# Minibinder mutations against a PurE domain-containing protein

The target is a PurE domain-containing protein from Candidatus Falkowbacteria.

Target sequence: MQLKFHSVKLKTYCKGGMIMAQVLVIEGSRTDDKNTNILLKILCECNVDYRVDCASAHWYAGLIYADYIKKIKEKIIIFIGGMSPSAPGIISAILRNLNKHDTIVIGIPADKAARSAIEDLPMGTPVLMPGFNTTSVKHSIINGGLTAAKLALAQSNNELIRDGLSDWFLNKHRKKPIERIVLNDKGLIP

Starting binder: GPEEGYQIWLHIARVLKKAGALDRDMLRTLLDQMTKYYSRAFGVSEEEARRKVARDLREIARER

Predicted complex (target, then binder):
Amino acid sequence: MQLKFHSVKLKTYCKGGMIMAQVLVIEGSRTDDKNTNILLKILCECNVDYRVDCASAHWYAGLIYADYIKKIKEKIIIFIGGMSPSAPGIISAILRNLNKHDTIVIGIPADKAARSAIEDLPMGTPVLMPGFNTTSVKHSIINGGLTAAKLALAQSNNELIRDGLSDWFLNKHRKKPIERIVLNDKGLIP
Amino acid sequence: GPEEGYQIWLHIARVLKKAGALDRDMLRTLLDQMTKYYSRAFGVSEEEARRKVARDLREIARER
Repeated sequence: MQLKFHSVKLKTYCKGGMIMAQVLVIEGSRTDDKNTNILLKILCECNVDYRVDCASAHWYAGLIYADYIKKIKEKIIIFIGGMSPSAPGIISAILRNLNKHDTIVIGIPADKAARSAIEDLPMGTPVLMPGFNTTSVKHSIINGGLTAAKLALAQSNNELIRDGLSDWFLNKHRKKPIERIVLNDKGLIP
Repeated sequence: GPEEGYQIWLHIARVLKKAGALDRDMLRTLLDQMTKYYSRAFGVSEEEARRKVARDLREIARER
């Protein structure tokens, strides 16, 4: 049986600038479409409202990508892609700098390089990778999709979660500023 | 630093708990990912990290 992505477009929920779905799916490139279609079928079968963007952190690096992430209103973001993508970590880091600490980033790696990029993310940029120990791309898609559906259901039932957790980070939790290193006559070490 | 990063992971666990999404499969995912983070960040064995993370996740799972 051929897996088909039917025209399940959330036209009611996919309208420019004002459409908010329960889940935003970000694919790294259009070469991910086959895997993305499997994910969208799972979300559809679970009655999850979603929208899909193709947004390469590589091609839109810097201010363009930051502005893109800043405008995201969904609290559940799935990144799906391969080829050592920096995108899921960058998304998580931007969310942290925006104090959006209750937005969940789920990573679905399409290959070994993408898996390693998520596993080795630095401090402060958590990306959830359901099915952490699997090496199967299909199992990663299924686990990621089902996790997003679970969170979407929980989100529909509890608006307080969106508000209450932000208060934990309102108190004096500050991003460490860029440090200026002052050189002396002996080099980089003061 | 490393402690701040670990606290952010614990916060994610609390978000999942309050959403009603902190089930057995989610706890396993968090345990595995947070253990790897903790072990690398604090320079302890994965066994020690796993015990610490498991304890912390258990306490979060018990929260209302």

All structures and binding effects here come from computation, not experiment.

## Q33F, K36W and R40S

What happens when Q33F, K36W and R40S change the binder's second helix together?

The variant ranks far worse and cannot be placed reliably on the target. In the starting design, Gln33 hydrogen-bonds to the backbone of target Val127 and Met129, while Lys36 and Arg40 form salt bridges with target Glu119 and Asp120. The replacements cannot reproduce that chemistry, though no single mutation can be blamed.

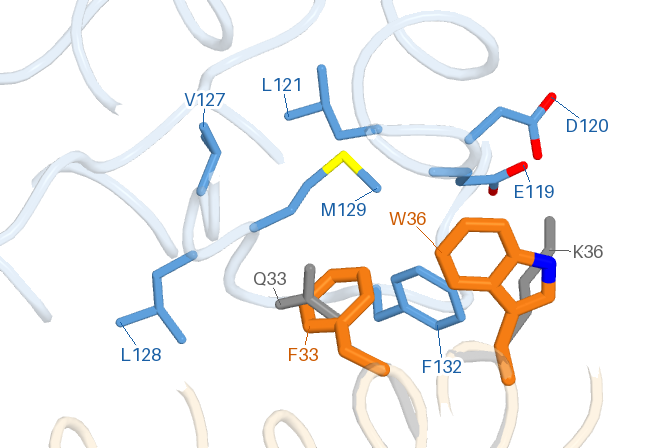
Q33F and K36W overlaid on the earlier pose near target Glu119, Val127, Met129 and Phe132, with old side chains gray, new ones orange and target residues blue. Each close-up shows one of several predicted models, with close polar atoms joined by dashes; the text counts only contacts that most of the models share.

## D23I

How does D23I, in the loop between the binder's helices, fare?

It is predicted to impair binding. Asp23 pairs with the positive charge of target Lys150, whereas uncharged isoleucine finds no lasting partner, and the binder shifts.

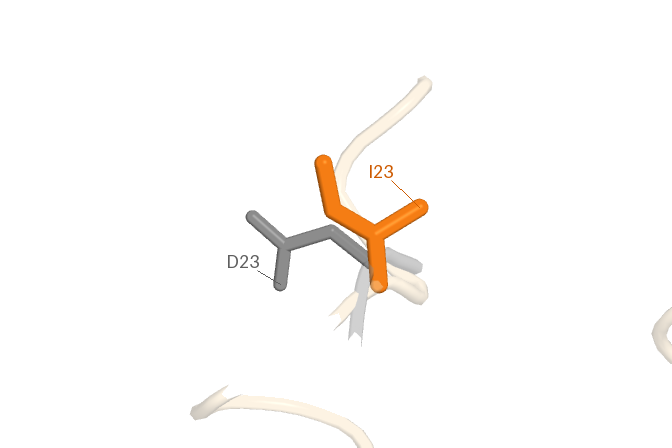
D23I in the new pose, with no target residue near enough to draw.

## E4F

What does E4F do near the start of the first helix?

The ranking is essentially unchanged. Glu4 hydrogen-bonds to target His173, while phenylalanine instead rests against target Leu165, Trp168 and Phe169. Trading a polar contact for hydrophobic ones appears to come out even, and Glu4 stays.

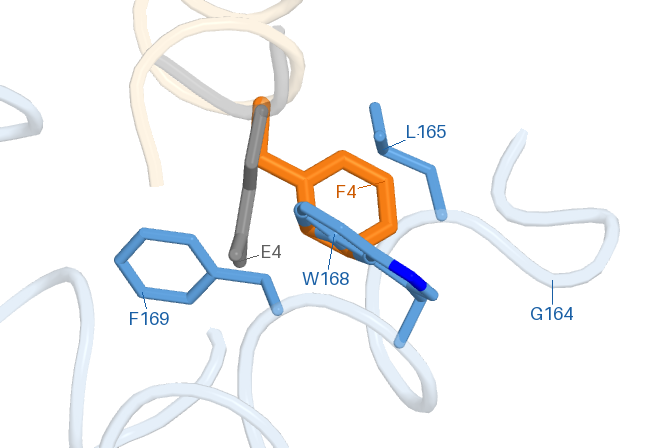
E4F beside target Leu165, Trp168 and Phe169.

## D23M

What follows from D23M, which puts a flexible side chain in the loop?

The result is a predicted loss. Like isoleucine, methionine gives up the salt bridge to target Lys150 without a steady replacement, and the pose moves. Flexibility does not seem to compensate for the missing charge.

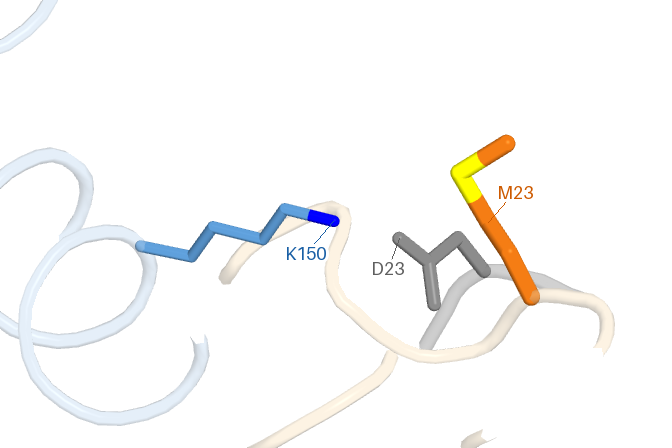
D23M near target Lys150.

## L30S

How does the complex respond to L30S in the second helix?

The mutation is predicted to destabilize the complex greatly, leaving no dependable pose. Leu30 only grazes target Leu128, too little to explain the result. It may support the binder's own hydrophobic core, which small, polar serine would do poorly.

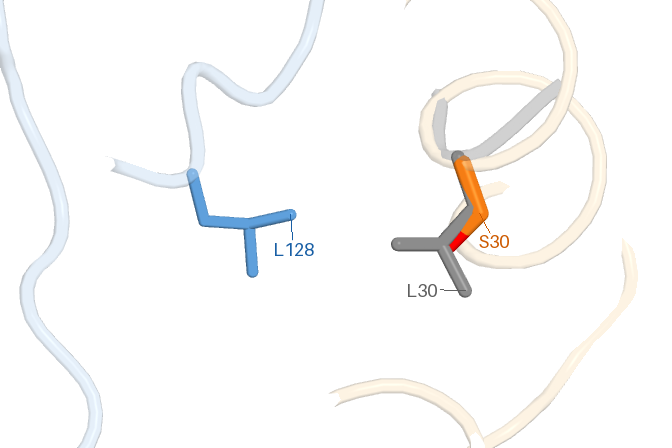
L30S overlaid on the earlier pose beside target Leu128.

## A19Y, D32T and R40F

What is the combined effect of A19Y, D32T and R40F across both helices?

Together they rank worse. Tyr19 leans on target Ala154, which alanine only brushes. Thr32 keeps the contact with target Phe132 but loses aspartate's hydrogen bond to Asn133, and Phe40 drops the salt bridge to target Asp120. The binder also shifts, and the individual effects cannot be separated.

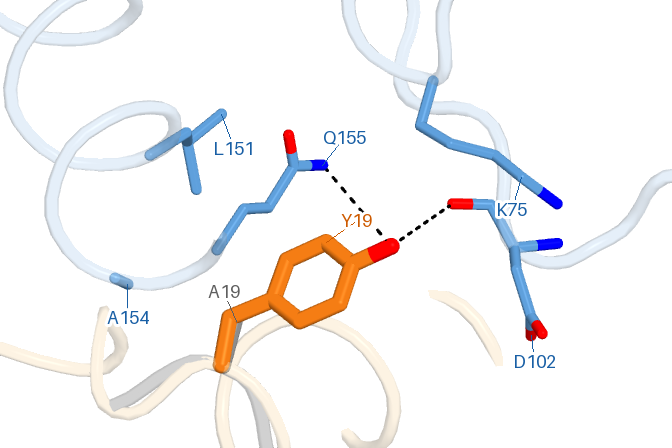
A19Y near target Leu151, Ala154 and Gln155.

## V15L

Where does V15L, one extra carbon in the first helix, leave the design?

It is predicted to improve binding and becomes the working design. Leucine touches target Asp102 and Ile104, as valine does, but the pose adjusts. Binder His11 gains a hydrogen bond to target Asp102, and binder Leu16 and Ala19 settle against target Leu128 and Leu151, while a few other contacts lapse. The longer side chain may seat the helix better.

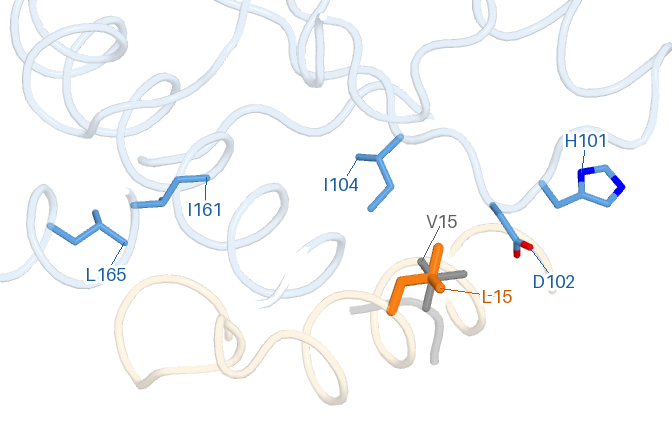
V15L beside target His101, Asp102 and Ile104.

## P2F, T29A and R40Y

What happens when P2F, T29A and R40Y join Leu15?

The trio brings a large predicted loss. Phe2 reaches target Met123, where proline has no steady contact, but Tyr40 loses the pairing with target Asp120. Ala29 lacks the hydroxyl that Thr29 uses to bond to the backbone of target Gly131. That loss may matter, although this trial does not isolate it.

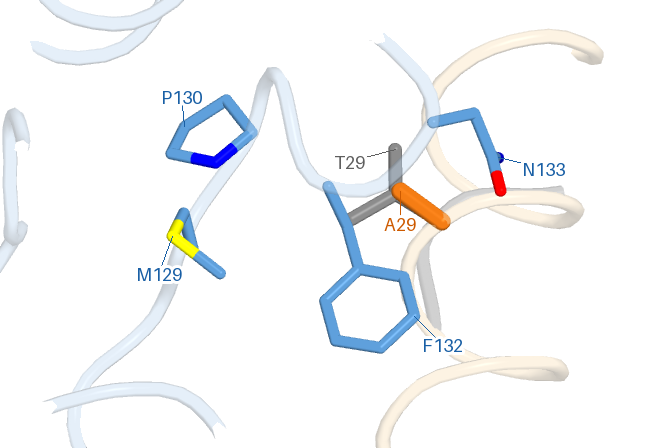
T29A near target Met129, Pro130, Phe132 and Asn133.

## L16Q, Q33A and A41G

How does the binder fare with L16Q and, in the second helix, Q33A and A41G?

It ranks far worse, and its position becomes uncertain. Leu16 lies against target Leu128 and Leu151, a greasy surface ill suited to glutamine. Ala33 cannot make Gln33's hydrogen bonds to the target backbone. Ala41 has no steady target contact, but glycine could loosen its helix. Any of these might contribute.

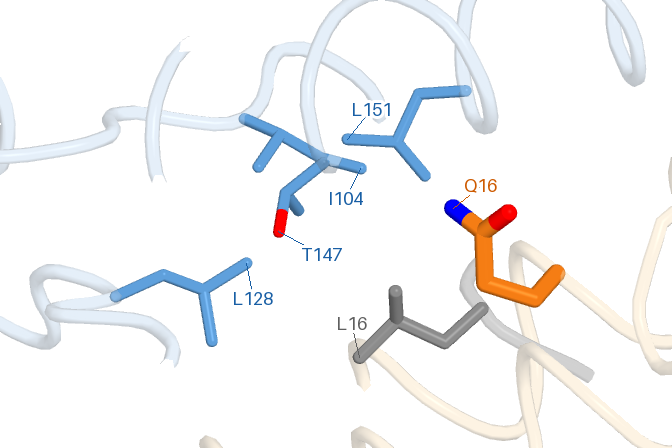
L16Q near target Ile104, Leu128, Thr147 and Leu151.

## D23Y

What does D23Y, an aromatic ring in the binder's loop, do?

It is predicted to diminish binding sharply. Tyrosine hydrogen-bonds to target Thr147 and lies along Lys150, yet forfeits the salt bridge. With isoleucine and methionine also losing, the negative charge looks like the important feature.

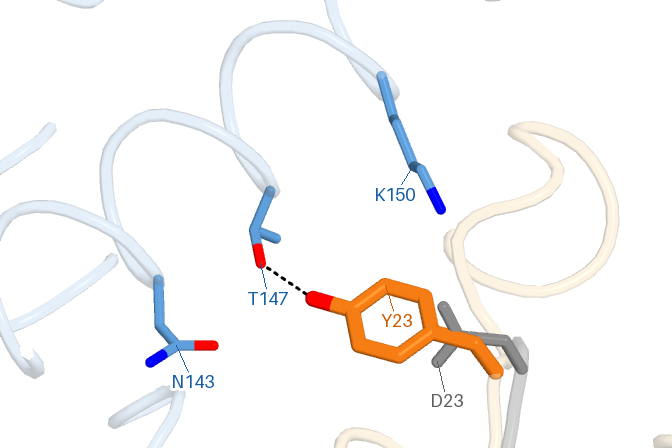
D23Y beside target Asn143, Thr147 and Lys150.

## R40I

What is the effect of R40I alone, late in the second helix?

Predicted binding holds about level, and the mutation is not kept. Isoleucine surrenders the salt bridge to target Asp120 and merely skims Pro122. This charge pair appears dispensable, so its removal is unlikely by itself to explain the earlier losses involving Arg40.

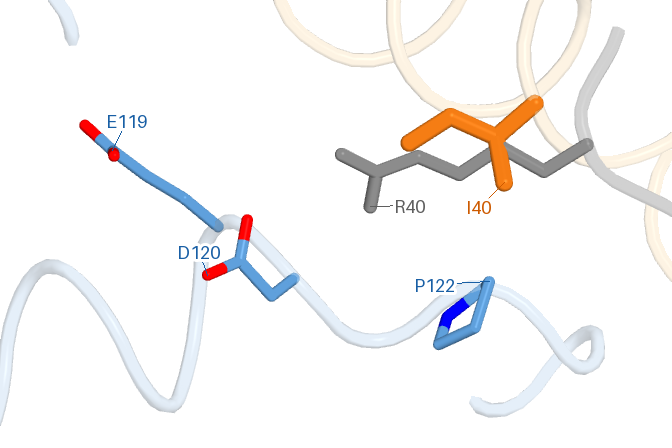
R40I near target Glu119, Asp120 and Pro122.

## I12L

How does I12L, a swap of isomers in the first helix, turn out?

It ranks worse. Ile12 sits against target Pro126, whereas leucine contacts target Ile104 and Leu128. Hydrogen bonds from binder His11 and Thr29 also disappear. Both side chains are hydrophobic, so the difference probably lies in where they branch.

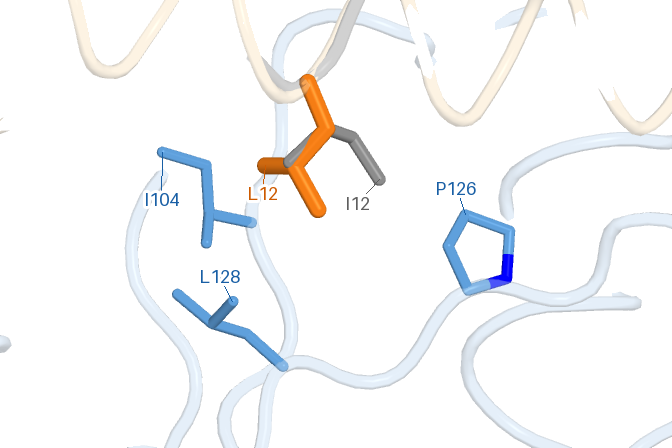
I12L among target Ile104, Pro126 and Leu128.

## L16A, A19V and D32F

What comes of combining L16A and A19V in the first helix with D32F in the second?

The set is predicted to destabilize the complex substantially. Ala16 loses leucine's hold on target Leu128 and Leu151. In a shifted pose, residue 19 leaves target Leu151 for Ala154, Gln155 and Asn158, while Phe32 retains aspartate's contact with target Phe132. Lost hydrophobic packing is a plausible but unisolated cause.

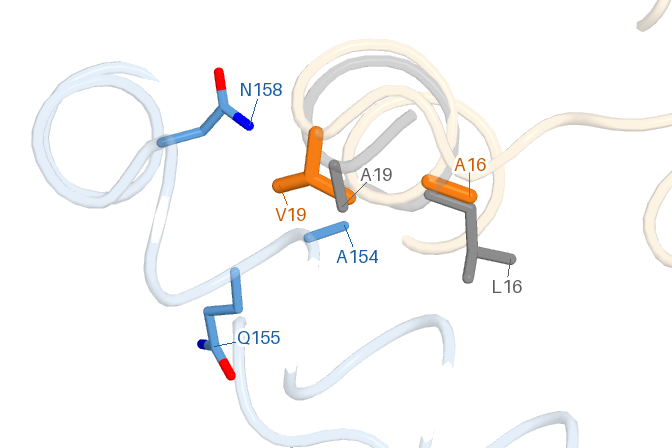
A19V and L16A, with target Ala154, Gln155 and Asn158.

## T29S, R40K and F42H

How do T29S, R40K and F42H affect the second helix's fit?

They yield a large predicted gain, and all three enter the working design. Thr29 bonds to the backbone of target Gly131, whereas Ser29 reaches that of Met129, Gly131 and Phe132. Lys40 gives up the salt bridge to target Asp120, and His42 grazes target Met123, where phenylalanine has no steady contact.

The pose shifts, bringing binder Tyr6 and Trp9 against target Met123. Serine's smaller size may let the helix approach the target loop more closely, but the credit belongs to the set.

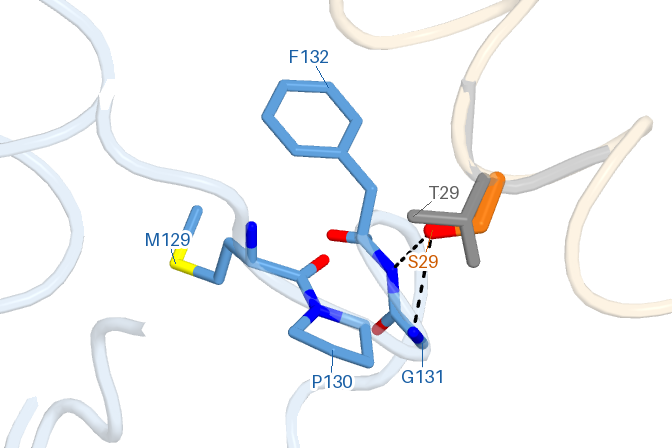
T29S beside target Met129, Pro130, Gly131 and Phe132.

## D32N

What happens when D32N turns an acid in the second helix into an amide?

The variant ranks far worse. Asp32 touches target Phe132 and hydrogen-bonds to Asn133, but asparagine holds neither, and binder Ser29 and Gln33 also lose contacts along this loop. The similar shapes suggest that aspartate's charge or hydrogen-bonding pattern matters.

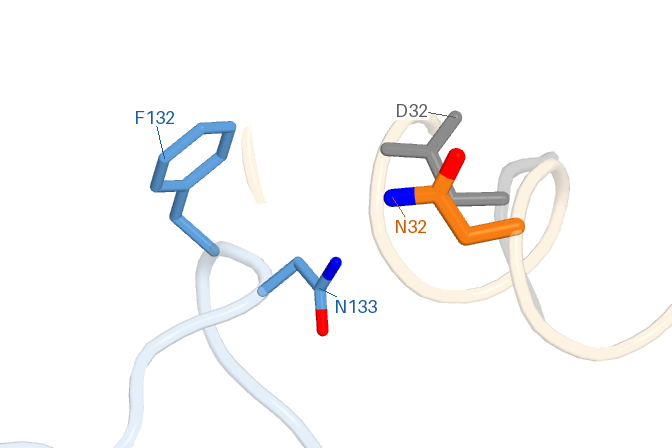
D32N beside target Phe132 and Asn133.

## I8A

How does I8A, a smaller side chain in the first helix, fare?

It is predicted to boost binding and joins the working design. Ile8 presses against target Arg96 and Pro126, which alanine only brushes. No new contact explains the gain, though alanine may relieve crowding or favor the helix.

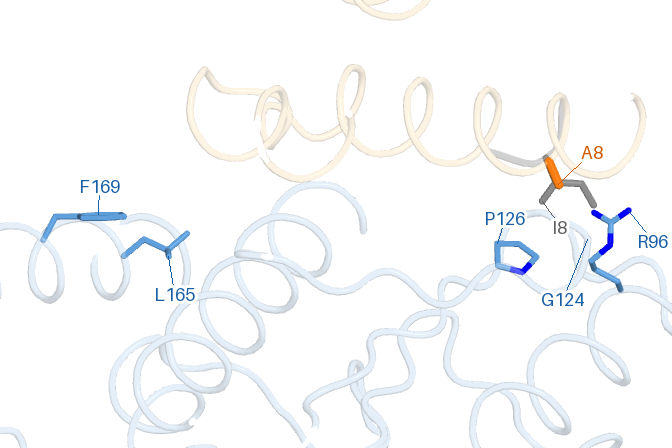
I8A near target Arg96, Gly124 and Pro126.

## A8K, L15Y and Y38H

What results from A8K and L15Y in the first helix, with Y38H in the second?

They are predicted to impair binding severely. Lys8 hydrogen-bonds to target His101, against which binder His11 no longer rests. Tyr15 keeps target Ile104 but exchanges Asp102 for a hydrogen bond to Gln155, and His38 meets target Met123 more fully than tyrosine does. The added contacts do not explain the loss, though bulk at positions 8 and 15 may crowd the interface.

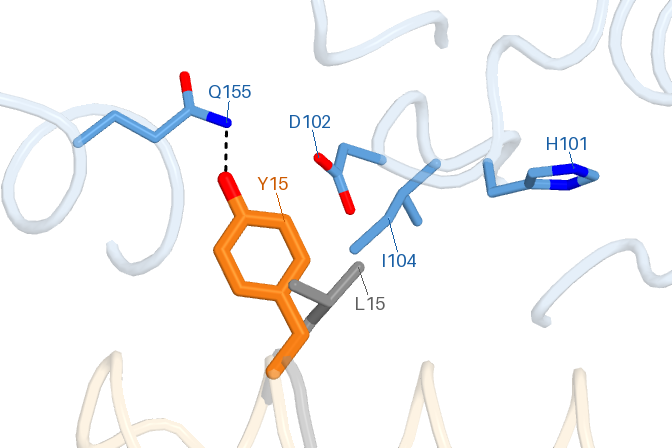
L15Y near target His101, Asp102, Ile104 and Gln155.

## What this target wants from a binder

The best design carries I8A, V15L, T29S, R40K and F42H. It ranks far better than the start, and its interface is predicted with confidence.

Final binder: GPEEGYQAWLHIARLLKKAGALDRDMLRSLLDQMTKYYSKAHGVSEEEARRKVARDLREIARER

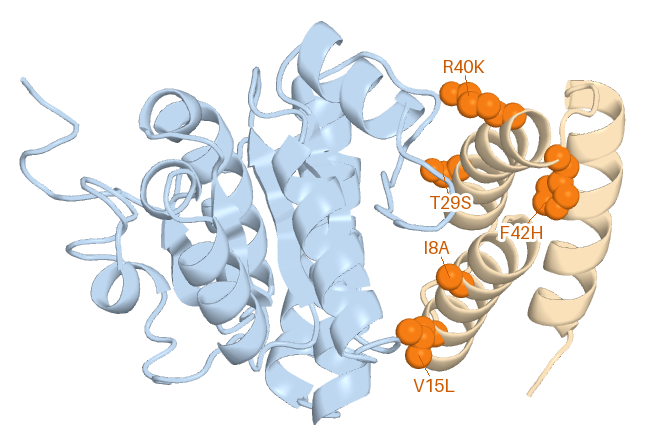
The final complex, with the target pale blue, the binder pale orange and side chains that differ from the start as orange spheres.

On the binder's first helix, the predictions favor well-fitted hydrophobic side chains: Ile12 against target Pro126, Leu15 against Ile104, and probably Leu16 against Leu128 and Leu151. Small alanine suits position 8. Binder Trp9 and His11, never varied, add hydrogen bonds to the target backbone.

In the binder's loop, they favor negatively charged Asp23 opposite target Lys150. On the second helix, they favor Leu30 and a polar group of Ser29, Asp32 and Gln33 along the target stretch from Val127 to Asn133, although Ser29 and Gln33 are tested only in combinations. Positions 4 and 40 appear more forgiving.

The predictions argue against uncharged replacements for Asp23 or Asp32, serine at position 30 and leucine at position 12. They also caution against counting on aromatic bulk, since extra contacts repeatedly fail to deliver a better ranking.